# Side-chain swaps in a minibinder against a hemerythrin-like protein

The binder covers a largely helical surface of a hemerythrin-like domain-containing protein from Bacteroidota, along with a loop near the target's N-terminus. Aromatic and aliphatic side chains lie there beside several lysines. The binder, a 94-residue minibinder, meets this surface with its first and third helices.

Target sequence: MSKEFFIWRDNFSVGNQIIDDQHKKLIAIINRLYQSYMDKKQVDEISSIMKELADYTRYHFTTEENLIREKKYPFIAEHIKEHDFFIEELRNFKEQFDSSPSILTLKVMTFLQKWLKEHILVNDQKYKEYIVR

Starting binder: QRESIREEIAERVEDIREQVREYLEVLRERGLDPEEPAREIRSQWDRLERAAAAAEAEGSPESVEDFVKAALEVLALLFNFFTEVFYPFLRRRQ

Folding the sequences together gives this model.
Amino acid sequence: MSKEFFIWRDNFSVGNQIIDDQHKKLIAIINRLYQSYMDKKQVDEISSIMKELADYTRYHFTTEENLIREKKYPFIAEHIKEHDFFIEELRNFKEQFDSSPSILTLKVMTFLQKWLKEHILVNDQKYKEYIVR
Amino acid sequence: QRESIREEIAERVEDIREQVREYLEVLRERGLDPEEPAREIRSQWDRLERAAAAAEAEGSPESVEDFVKAALEVLALLFNFFTEVFYPFLRRRQ
């Protein structure tokens, strides 16, 4: 049984300690969601972790958007659209979770893996030069 | 419904199969040796296929859970391999 679904690597850094720490926290929440399912935890515990993920993600996106807005990142509108897409998809999954937890968990984890990989490894790297200056 | 669950299992298996195929192709395109990743993926893939067949036949909550666990383990394996390939300083083996 794999201990971690998503492993932090140092090349994920965007060069900002606050943002990097928040990315590590998001990864930790996702790994807790994975482990809770593998340990056969109750649906209400898994649903609680989903709520924590959604809440922390909103907090993280606000921090990130404020920083890149302050640094006048030129593609912020596109970046916010990606954030909005993630929040909406996560909300849709959460609404369905209590009715069909096993298959839905797989779909959620597939979505999280794909999105977070793109968010951290691609899209957040695009603003890196603006925030390290 | 059991038929709806069978369709969903088949869709999840095919989605994961496509991800495996894509990953192995990326390795070849980058000139990286796929041998060890392919061997480890095959082992986990065999487990996934057996769990999918059992879930499709039985339809019990336990059999579906076993399928989802096997699928999640393949996804975790694929992600860890992807991040090694995209690591900018040491990911290349050319």
């Amino acid at each position: 049984m794999s201990k971690e679904f998503f492993i932090w690597r140092d090349n994920f850094s965007v060069g900002n300690q606050i943002i990097d720490d928040q990315h590590k926290k998001l990864i930790a929440i996702i790994n807790r969601l994975y482990q809770s399912y593998m340990d056969k935890k109750q649906v209400d515990e898994i649903s609680s972790i989903m709520k924590e993920l959604a809440d922390y993600t909103r907090y993280h996106f606000t921090t990130e958007e404020n920083l890149i807005r302050e640094k006048k990142y030129p593609f912020i509108a596109e970046h916010i659209k990606e954030h909005d897409f993630f929040i909406e998809e996560l909300r849709n999954f959460k609404e369905q979770f209590d009715s069909s937890p096993s298959i839905l968990t797989l779909k959620v984890m597939t979505f999280l893996q794909k999105w977070l990989k793109e968010h951290i490894l691609v899209n957040d790297q695009k603003y890196k030069e603006y925030i390290v200056r | 419904q059991r038929e709806s669950i069978r369709e969903e299992i088949a869709e999840r298996v095919e989605d994961i199969r496509e991800q495996v195929r894509e990953y192995l192709e990326v390795l070849r395109e980058r000139g990286l040796d796929p041998e060890e990743p392919a061997r480890e993926i095959r082992s986990q893939w065999d487990r996934l296929e057996r769990a999918a067949a059992a879930a499709e036949a039985e339809g019990s909550p336990e059999s579906v859970e076993d399928f989802v666990k096997a699928a999640l383990e393949v996804l975790a394996l694929l992600f860890n391999f992807f991040t090694e390939v995209f690591y900018p300083f040491l990911r290349r083996r050319q």

All structures and effects on binding described here come from computation, and none has been observed experimentally. Every swap is in the binder, and each mutant is built on and compared with the template, the best design up to that point.

## Mutant 1

Asp15 forms a salt bridge with target Lys114, and Glu84 grazes target Arg9. What does p.Asp15Asn/p.Glu84Ile do?

The mutant scores level with the template and is not kept. Asn15 loses the bridge and only brushes target Thr110, while Ile84 packs against Arg9. Either the bridge matters little or new contacts offset its loss.

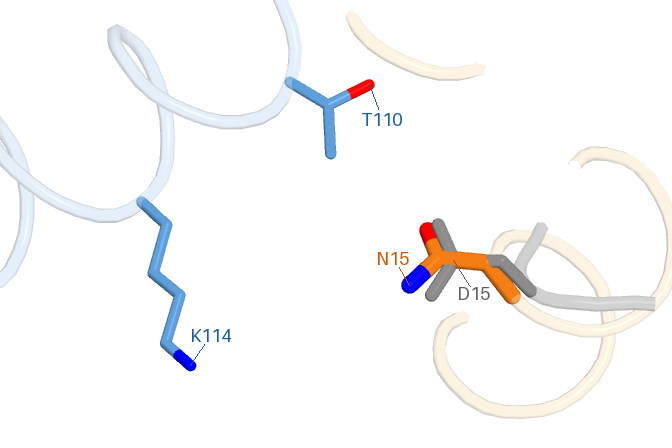
The p.Asp15Asn swap near target Thr110 and Lys114, with the old side chain gray, the new one orange and target residues blue. Throughout, dashed lines are the polar contacts of just the one model drawn; the text counts only contacts that most of the models share.

## Mutant 2

Glu73 rests on target Met1 and Met38. Leu75 lies against target Phe5 and Thr110, with a backbone hydrogen bond to Gln113. How does p.Glu73Arg/p.Leu75Asp fare?

The modelled interface is about as good as before, so the template stays. Arg73 still touches Met38. Asp75 keeps Phe5 and the backbone bond and adds a hydrogen bond to Thr110, which may compensate for placing a charge there.

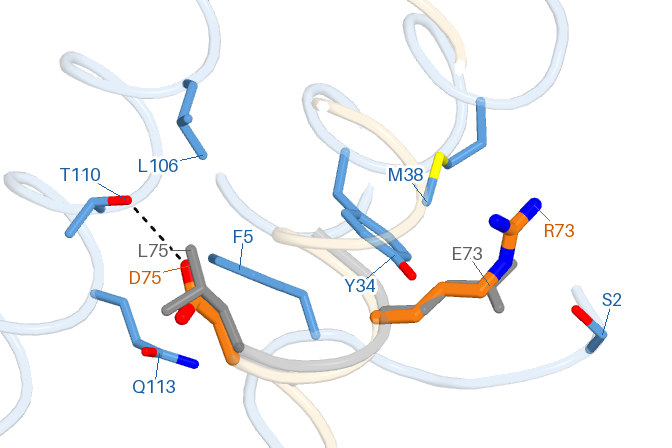
The p.Leu75Asp/p.Glu73Arg swaps with target Phe5, Met38, Thr110 and Gln113.

## Mutant 3

Lys69 touches target Tyr37, Met38 and the like-charged Lys40. Phe82 skims target Lys117, and Thr83 hydrogen-bonds to target Arg9 and touches Phe12. What follows from p.Lys69Ala/p.Phe82Trp/p.Thr83Ala?

This mutant is a better predicted binder and becomes the template. Ala69 retains Met38, Trp82 lies against Lys117, and Ala83 packs on Arg9 and Phe12 with a backbone hydrogen bond to target Asn11. Binder Glu84 also gains a salt bridge to Arg9. Relief of repulsion near Lys40 is a plausible cause, but no swap is tested alone.

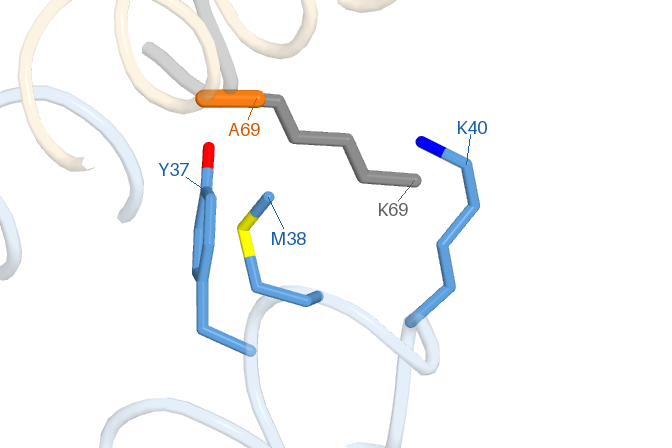
The p.Lys69Ala swap beside target Tyr37, Met38 and Lys40.

## Mutant 4

Glu8 touches target Ile103 and pairs with Lys107. Leu72 sits among target Phe5, Tyr34, Tyr37, Leu106 and Met109, while Arg91 has no lasting contact. What is the effect of p.Glu8Lys/p.Leu72Tyr/p.Arg91Leu?

The mutant scores far below the template and is discarded. Lys8 pairs with target Asp98 instead, Leu91 reaches target Gln125, and Tyr72 adds target Met38 and hydrogen bonds to Thr105. These contacts do not explain the fall, though tyrosine may be too bulky or polar for the pocket.

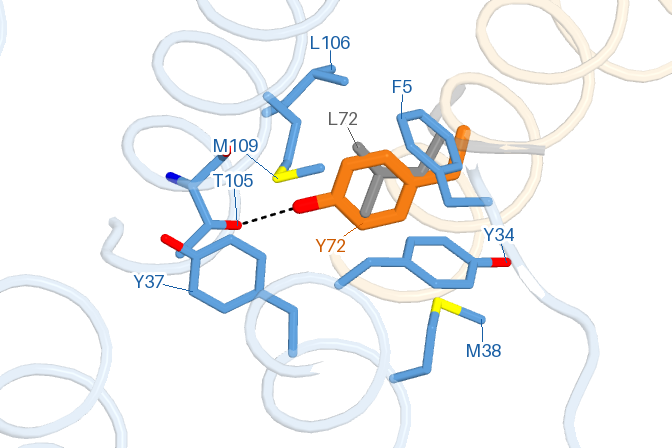
The p.Leu72Tyr swap among target Tyr34, Tyr37, Thr105, Leu106 and Met109.

## Mutant 5

Phe79 contacts target Phe6, Phe12, Gln113 and Lys117. Trp82 also lies on Lys117, and Leu90 has no regular partner. Where does p.Phe79Leu/p.Trp82Asp/p.Leu90Ala land?

It scores about the same as the template, which is retained. Leu79 gives up Phe12 but gains target Phe5 and Leu116, Asp82 forms a salt bridge with Lys117, and Ala90 stays free. Gains and losses could be cancelling.

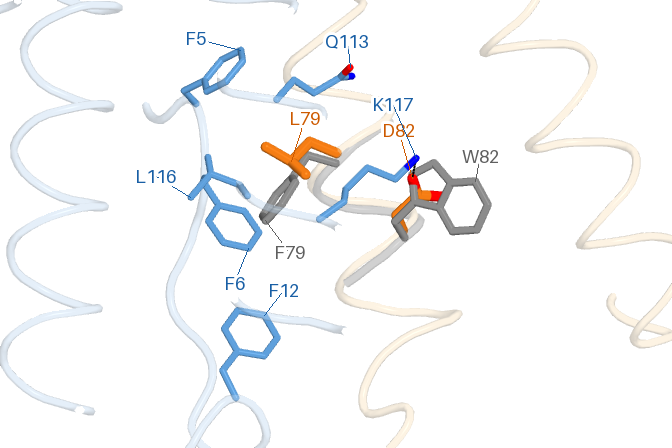
The p.Phe79Leu/p.Trp82Asp swaps with target Phe5, Phe6, Phe12, Leu116 and Lys117.

## Mutant 6

Ser4 makes no lasting target contact, and Phe79 lies against target Phe6, Phe12, Gln113 and Lys117. What comes of p.Ser4Arg/p.Phe79Leu?

The modelled interface improves, and both swaps enter the template. Arg4 remains unengaged. Leu79 again reaches target Phe5 and Leu116, binder Asn80 bonds to the backbone of Phe5, and binder Glu22 pairs with Lys117. Leucine may fit more snugly than the flat ring, although it brought no net gain alongside the other swaps of mutant 5, and Arg4 could contribute indirectly.

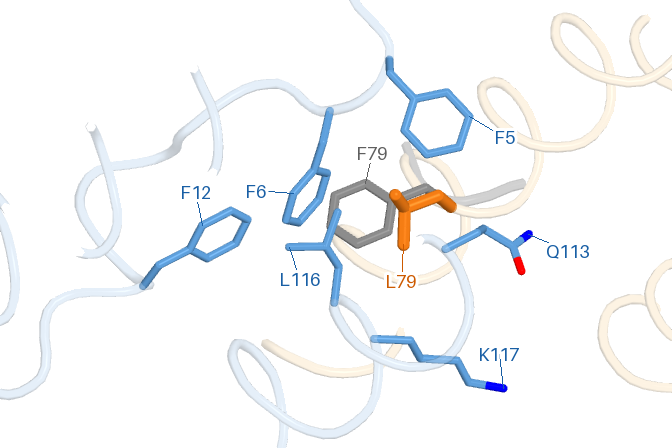
The p.Phe79Leu swap among target Phe5, Phe6, Phe12, Gln113, Leu116 and Lys117.

## Mutant 7

Arg12 leans on target Leu106, while Glu35, in the second helix, has no steady partner on the target. Does p.Arg12His/p.Glu35Asp make a difference?

Predicted binding hardly moves, and neither swap is kept. His12 still covers Leu106 and Asp35 stays clear, suggesting that position 12 supplies packing more than charge.

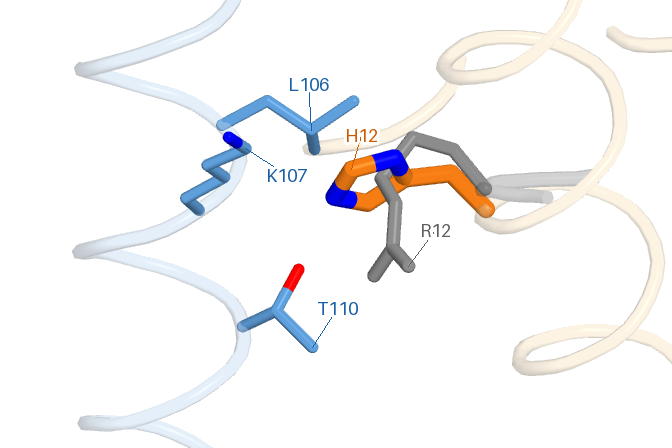
The p.Arg12His swap near target Leu106, Lys107 and Thr110.

## Mutant 8

Glu18 has no regular target contact, Trp82 rests on target Lys117, and Tyr87 touches target Asn11. How does p.Glu18Gln/p.Trp82Asn/p.Tyr87Glu compare?

The mutant scores on a par with the template and does not replace it. Asn82 still meets Lys117, whereas Gln18 and Glu87 hold no contact. Neither aromatic ring appears essential.

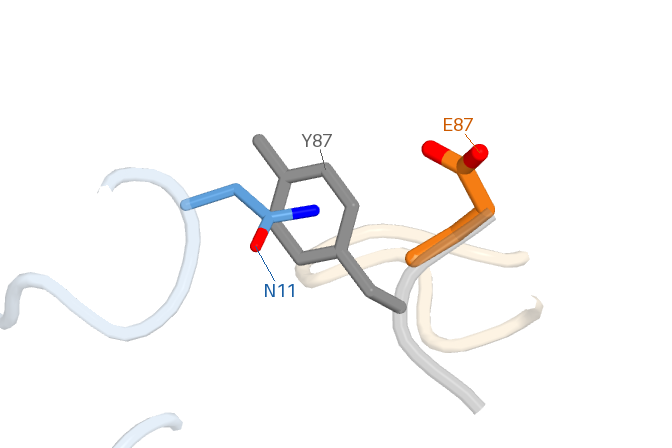
The p.Tyr87Glu swap beside target Asn11.

## Mutant 9

Leu72 nestles among target Tyr34, Tyr37, Leu106 and Met109, and Leu77 touches target Met1. Asn80 touches target Phe6 and hydrogen-bonds to the backbone of Phe5 and Ile7. What happens with p.Leu72Tyr/p.Leu77Tyr/p.Asn80Arg?

The result is a much poorer predicted binder, and it is dropped. Tyr72 again bonds to target Thr105, Tyr77 loses Met1, and Arg80 gives up the backbone bonds and merely grazes target Glu4. Both large falls so far share Tyr72, which casts suspicion on it without isolating it.

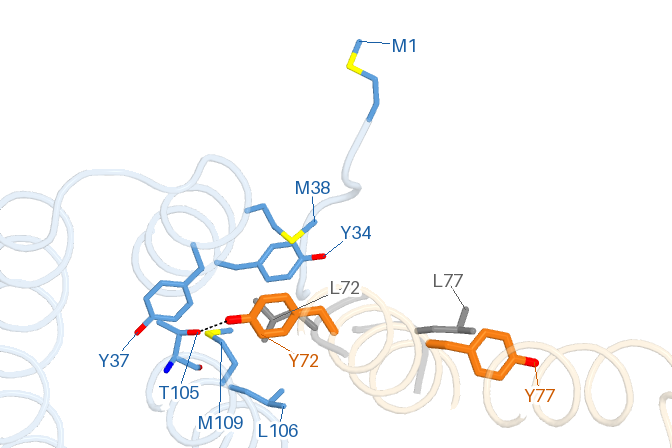
The p.Leu72Tyr/p.Leu77Tyr swaps with target Met1, Tyr34, Tyr37, Thr105 and Met109.

## Mutant 10

Phe86 covers target Lys117, Leu121 and Val122, and Leu90 now touches target Gln125. What does p.Phe86His/p.Leu90Trp bring?

The modelled interface holds steady, and the template stands. His86 keeps only Leu121, and Trp90 finds no stable contact. This end of the third helix seems to contribute little.

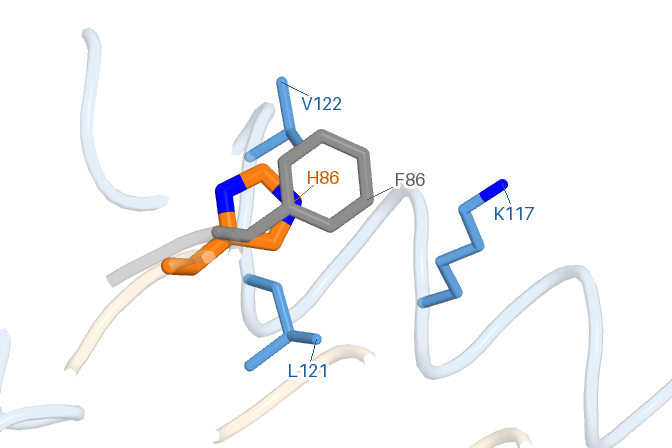
The p.Phe86His swap near target Lys117, Leu121 and Val122.

## Mutant 11

Glu65 has a backbone hydrogen bond with target Tyr37 and a salt bridge with Lys40. Trp82 meets target Lys117, and Tyr87 meets target Asn11. How does p.Glu65His/p.Trp82Gln/p.Tyr87Asp perform?

It is neither a better nor a poorer predicted binder, and is set aside. His65 bonds to the backbone of Tyr37 and packs on Tyr37 and Lys40, perhaps making up for the bridge. Gln82 stays on Lys117, while Asp87 loses contact.

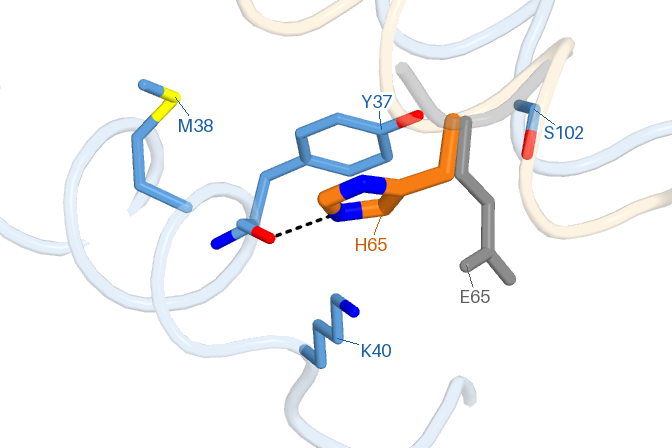
The p.Glu65His swap beside target Tyr37, Met38, Lys40 and Ser102.

## Mutant 12

Asp15 pairs with target Lys114, Val64 touches target Ile103, and Asn80 bonds to the target backbone at Phe5 and Ile7. What results from p.Asp15Trp/p.Val64Leu/p.Asn80Leu?

The modelled interface deteriorates, so the swaps are not carried forward. Trp15 lies on target Thr110, Leu64 adds target Ser102, and Leu80 just brushes target Arg9. Mutant 1 tolerated losing the Asp15 bridge, so a likelier cause is that leucine cannot make asparagine's hydrogen bonds. The added bulk at 15 or 64 may also matter.

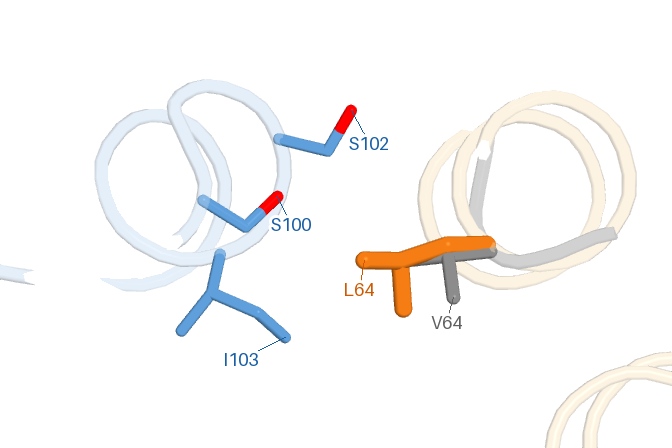
The p.Val64Leu swap near target Ser100, Ser102 and Ile103.

## Mutant 13

Glu40 of the binder has no steady target contact. Glu65 engages target Tyr37 and Lys40, and Leu79 sits against target Phe5, Phe6, Gln113, Leu116 and Lys117. What about p.Glu40Arg/p.Glu65Asp/p.Leu79Met?

This mutant scores below the template and is passed over. Arg40 stays free, and Asp65 bonds to Tyr37 and target Ser102 but no longer pairs with Lys40. Met79 loses Phe5, and neighbouring Asn80 loses its bonds to the target backbone. A looser hold on that loop may be responsible.

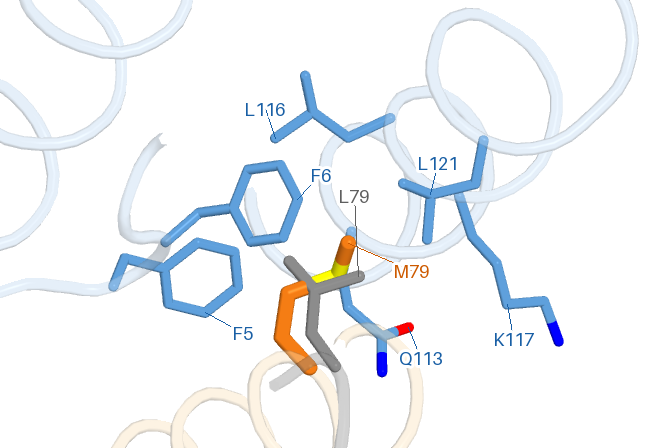
The p.Leu79Met swap among target Phe5, Phe6, Gln113, Leu116 and Lys117.

## Mutant 14

Val68 packs against target Tyr37, Ser102 and Leu106, next to Leu72 among target Tyr34, Tyr37, Leu106 and Met109. What does p.Val68Trp/p.Leu72Met do here?

It yields a poorer predicted binder, leaving the template in place. Trp68 loses Tyr37, and Met72 trades Leu106 for target Met38 and Thr105. Binder Glu8 and Val64 also come off target Ile103. Both new residues are hydrophobic, so size and shape probably matter as well as polarity.

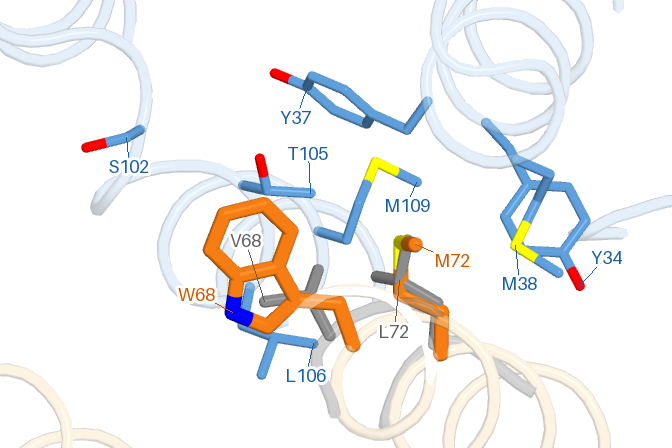
The p.Leu72Met/p.Val68Trp swaps with target Tyr34, Tyr37, Ser102, Leu106 and Met109.

## Mutant 15

Glu65 pairs with target Lys40, while Val68 and Leu72 both contact target Tyr37 and Leu106. How does p.Glu65Lys/p.Val68Leu/p.Leu72Glu turn out?

The mutant scores far below the template and is rejected. No reliable bound arrangement emerges, so its contacts cannot be described. Glu72 would bury a charge among hydrophobic side chains, and Lys65 could repel Lys40, but the swaps' effects cannot be separated.

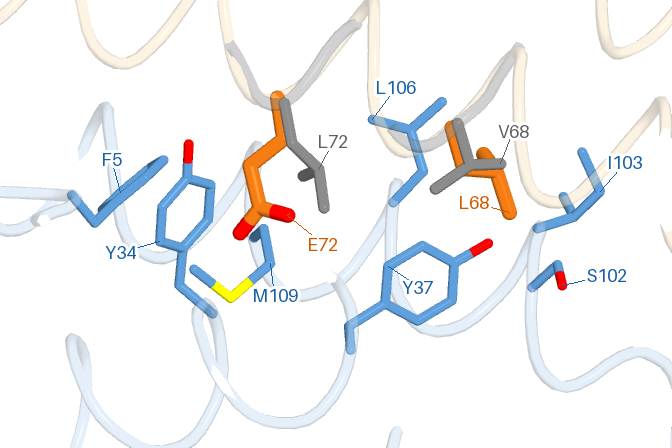
The p.Leu72Glu/p.Val68Leu swaps, laid onto the template's pose, with target Tyr34, Tyr37, Leu106 and Met109.

## Mutant 16

Trp82 lies on target Lys117, and Phe86 spans target Lys117, Leu121 and Val122. What is the outcome of p.Trp82Tyr/p.Phe86Glu?

The modelled interface is essentially unchanged in quality, and the template remains. Tyr82 touches Lys117 and Leu121, while Glu86 holds no contact. As with histidine at 86, losing the phenylalanine's packing seems to cost little.

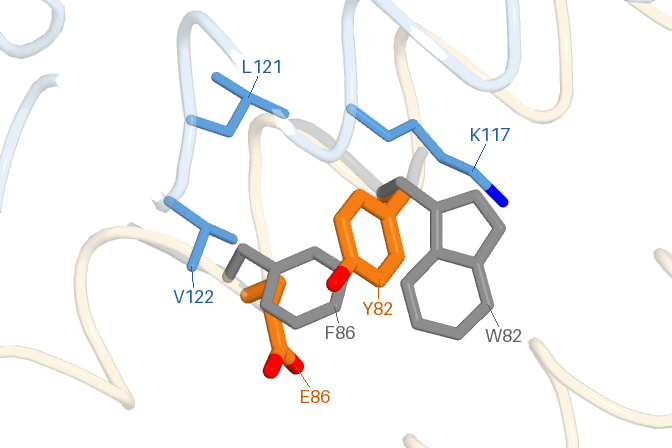
The p.Trp82Tyr/p.Phe86Glu swaps beside target Lys117, Leu121 and Val122.

## Mutant 17

Glu22 pairs with target Lys117, Phe67 touches target Leu106, and Leu75 rests on target Phe5, Thr110 and Gln113. Where does p.Glu22Tyr/p.Phe67Tyr/p.Leu75Asp stand?

It is a poorer predicted binder and is not adopted. Tyr22 loses contact, Tyr67 stays on Leu106, and Asp75 again hydrogen-bonds to Thr110. Binder Glu8, Arg12 and Asp15 lose contacts too. Asp75 was tolerated in mutant 2, and other mutants lost the Glu22 bridge without harm, so the combination may be unsettling the first helix.

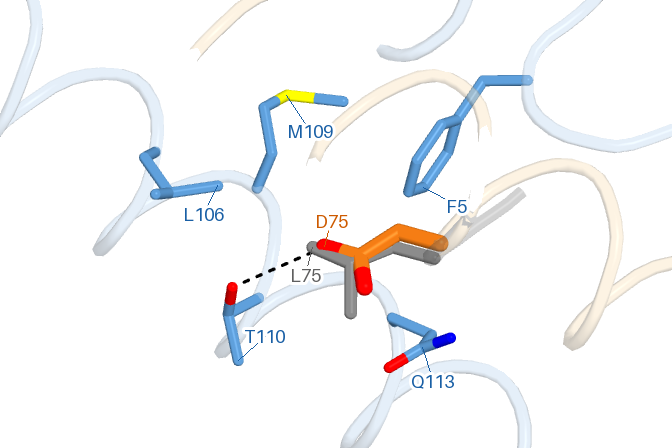
The p.Leu75Asp swap near target Phe5, Thr110 and Gln113.

## The best design

Mutant 6 is the best overall. It carries p.Ser4Arg/p.Lys69Ala/p.Phe79Leu/p.Phe82Trp/p.Thr83Ala, scores above the starting binder, and has a confidently predicted interface.

Final binder: QRERIREEIAERVEDIREQVREYLEVLRERGLDPEEPAREIRSQWDRLERAAAAAEAEGSPESVEDFVAAALEVLALLLNFWAEVFYPFLRRRQ

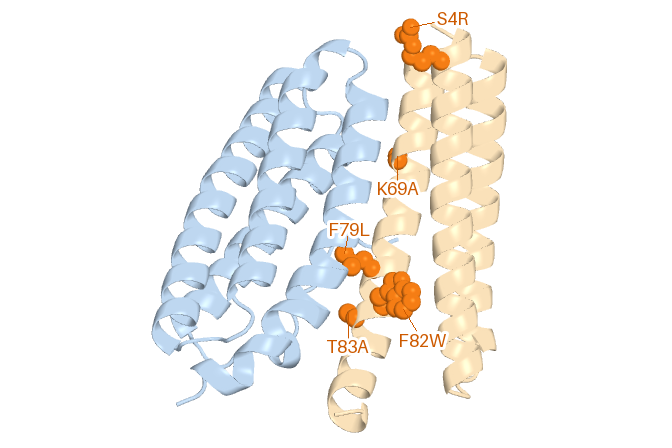
The final complex, with the target pale blue, the binder pale orange and side chains that differ from the start as orange spheres.

## What this target wants from a binder

The predictions favor compact aliphatic side chains along the third helix: valine at 68 and leucine at 72, against the patch formed by target Tyr34, Tyr37, Leu106 and Met109. Every mutant that replaced Leu72 scored lower, though always with other swaps present. Further along, they favor leucine at 79 against target Phe5, Phe6 and Leu116, and asparagine at 80 to hydrogen-bond with the loop backbone.

Near target Lys40, the best design has alanine at 69 and glutamate at 65, where histidine also serves. It has alanine at 83 against target Phe12. Binder positions 12, 82, 86, 87 and 90 look permissive, and the salt bridges from 15 and 22 each seem dispensable.

The predictions argue against tyrosine or a charge at 72, a bulky ring at 68, lysine facing target Lys40, and swaps that cost Asn80 its hydrogen bonds to the loop.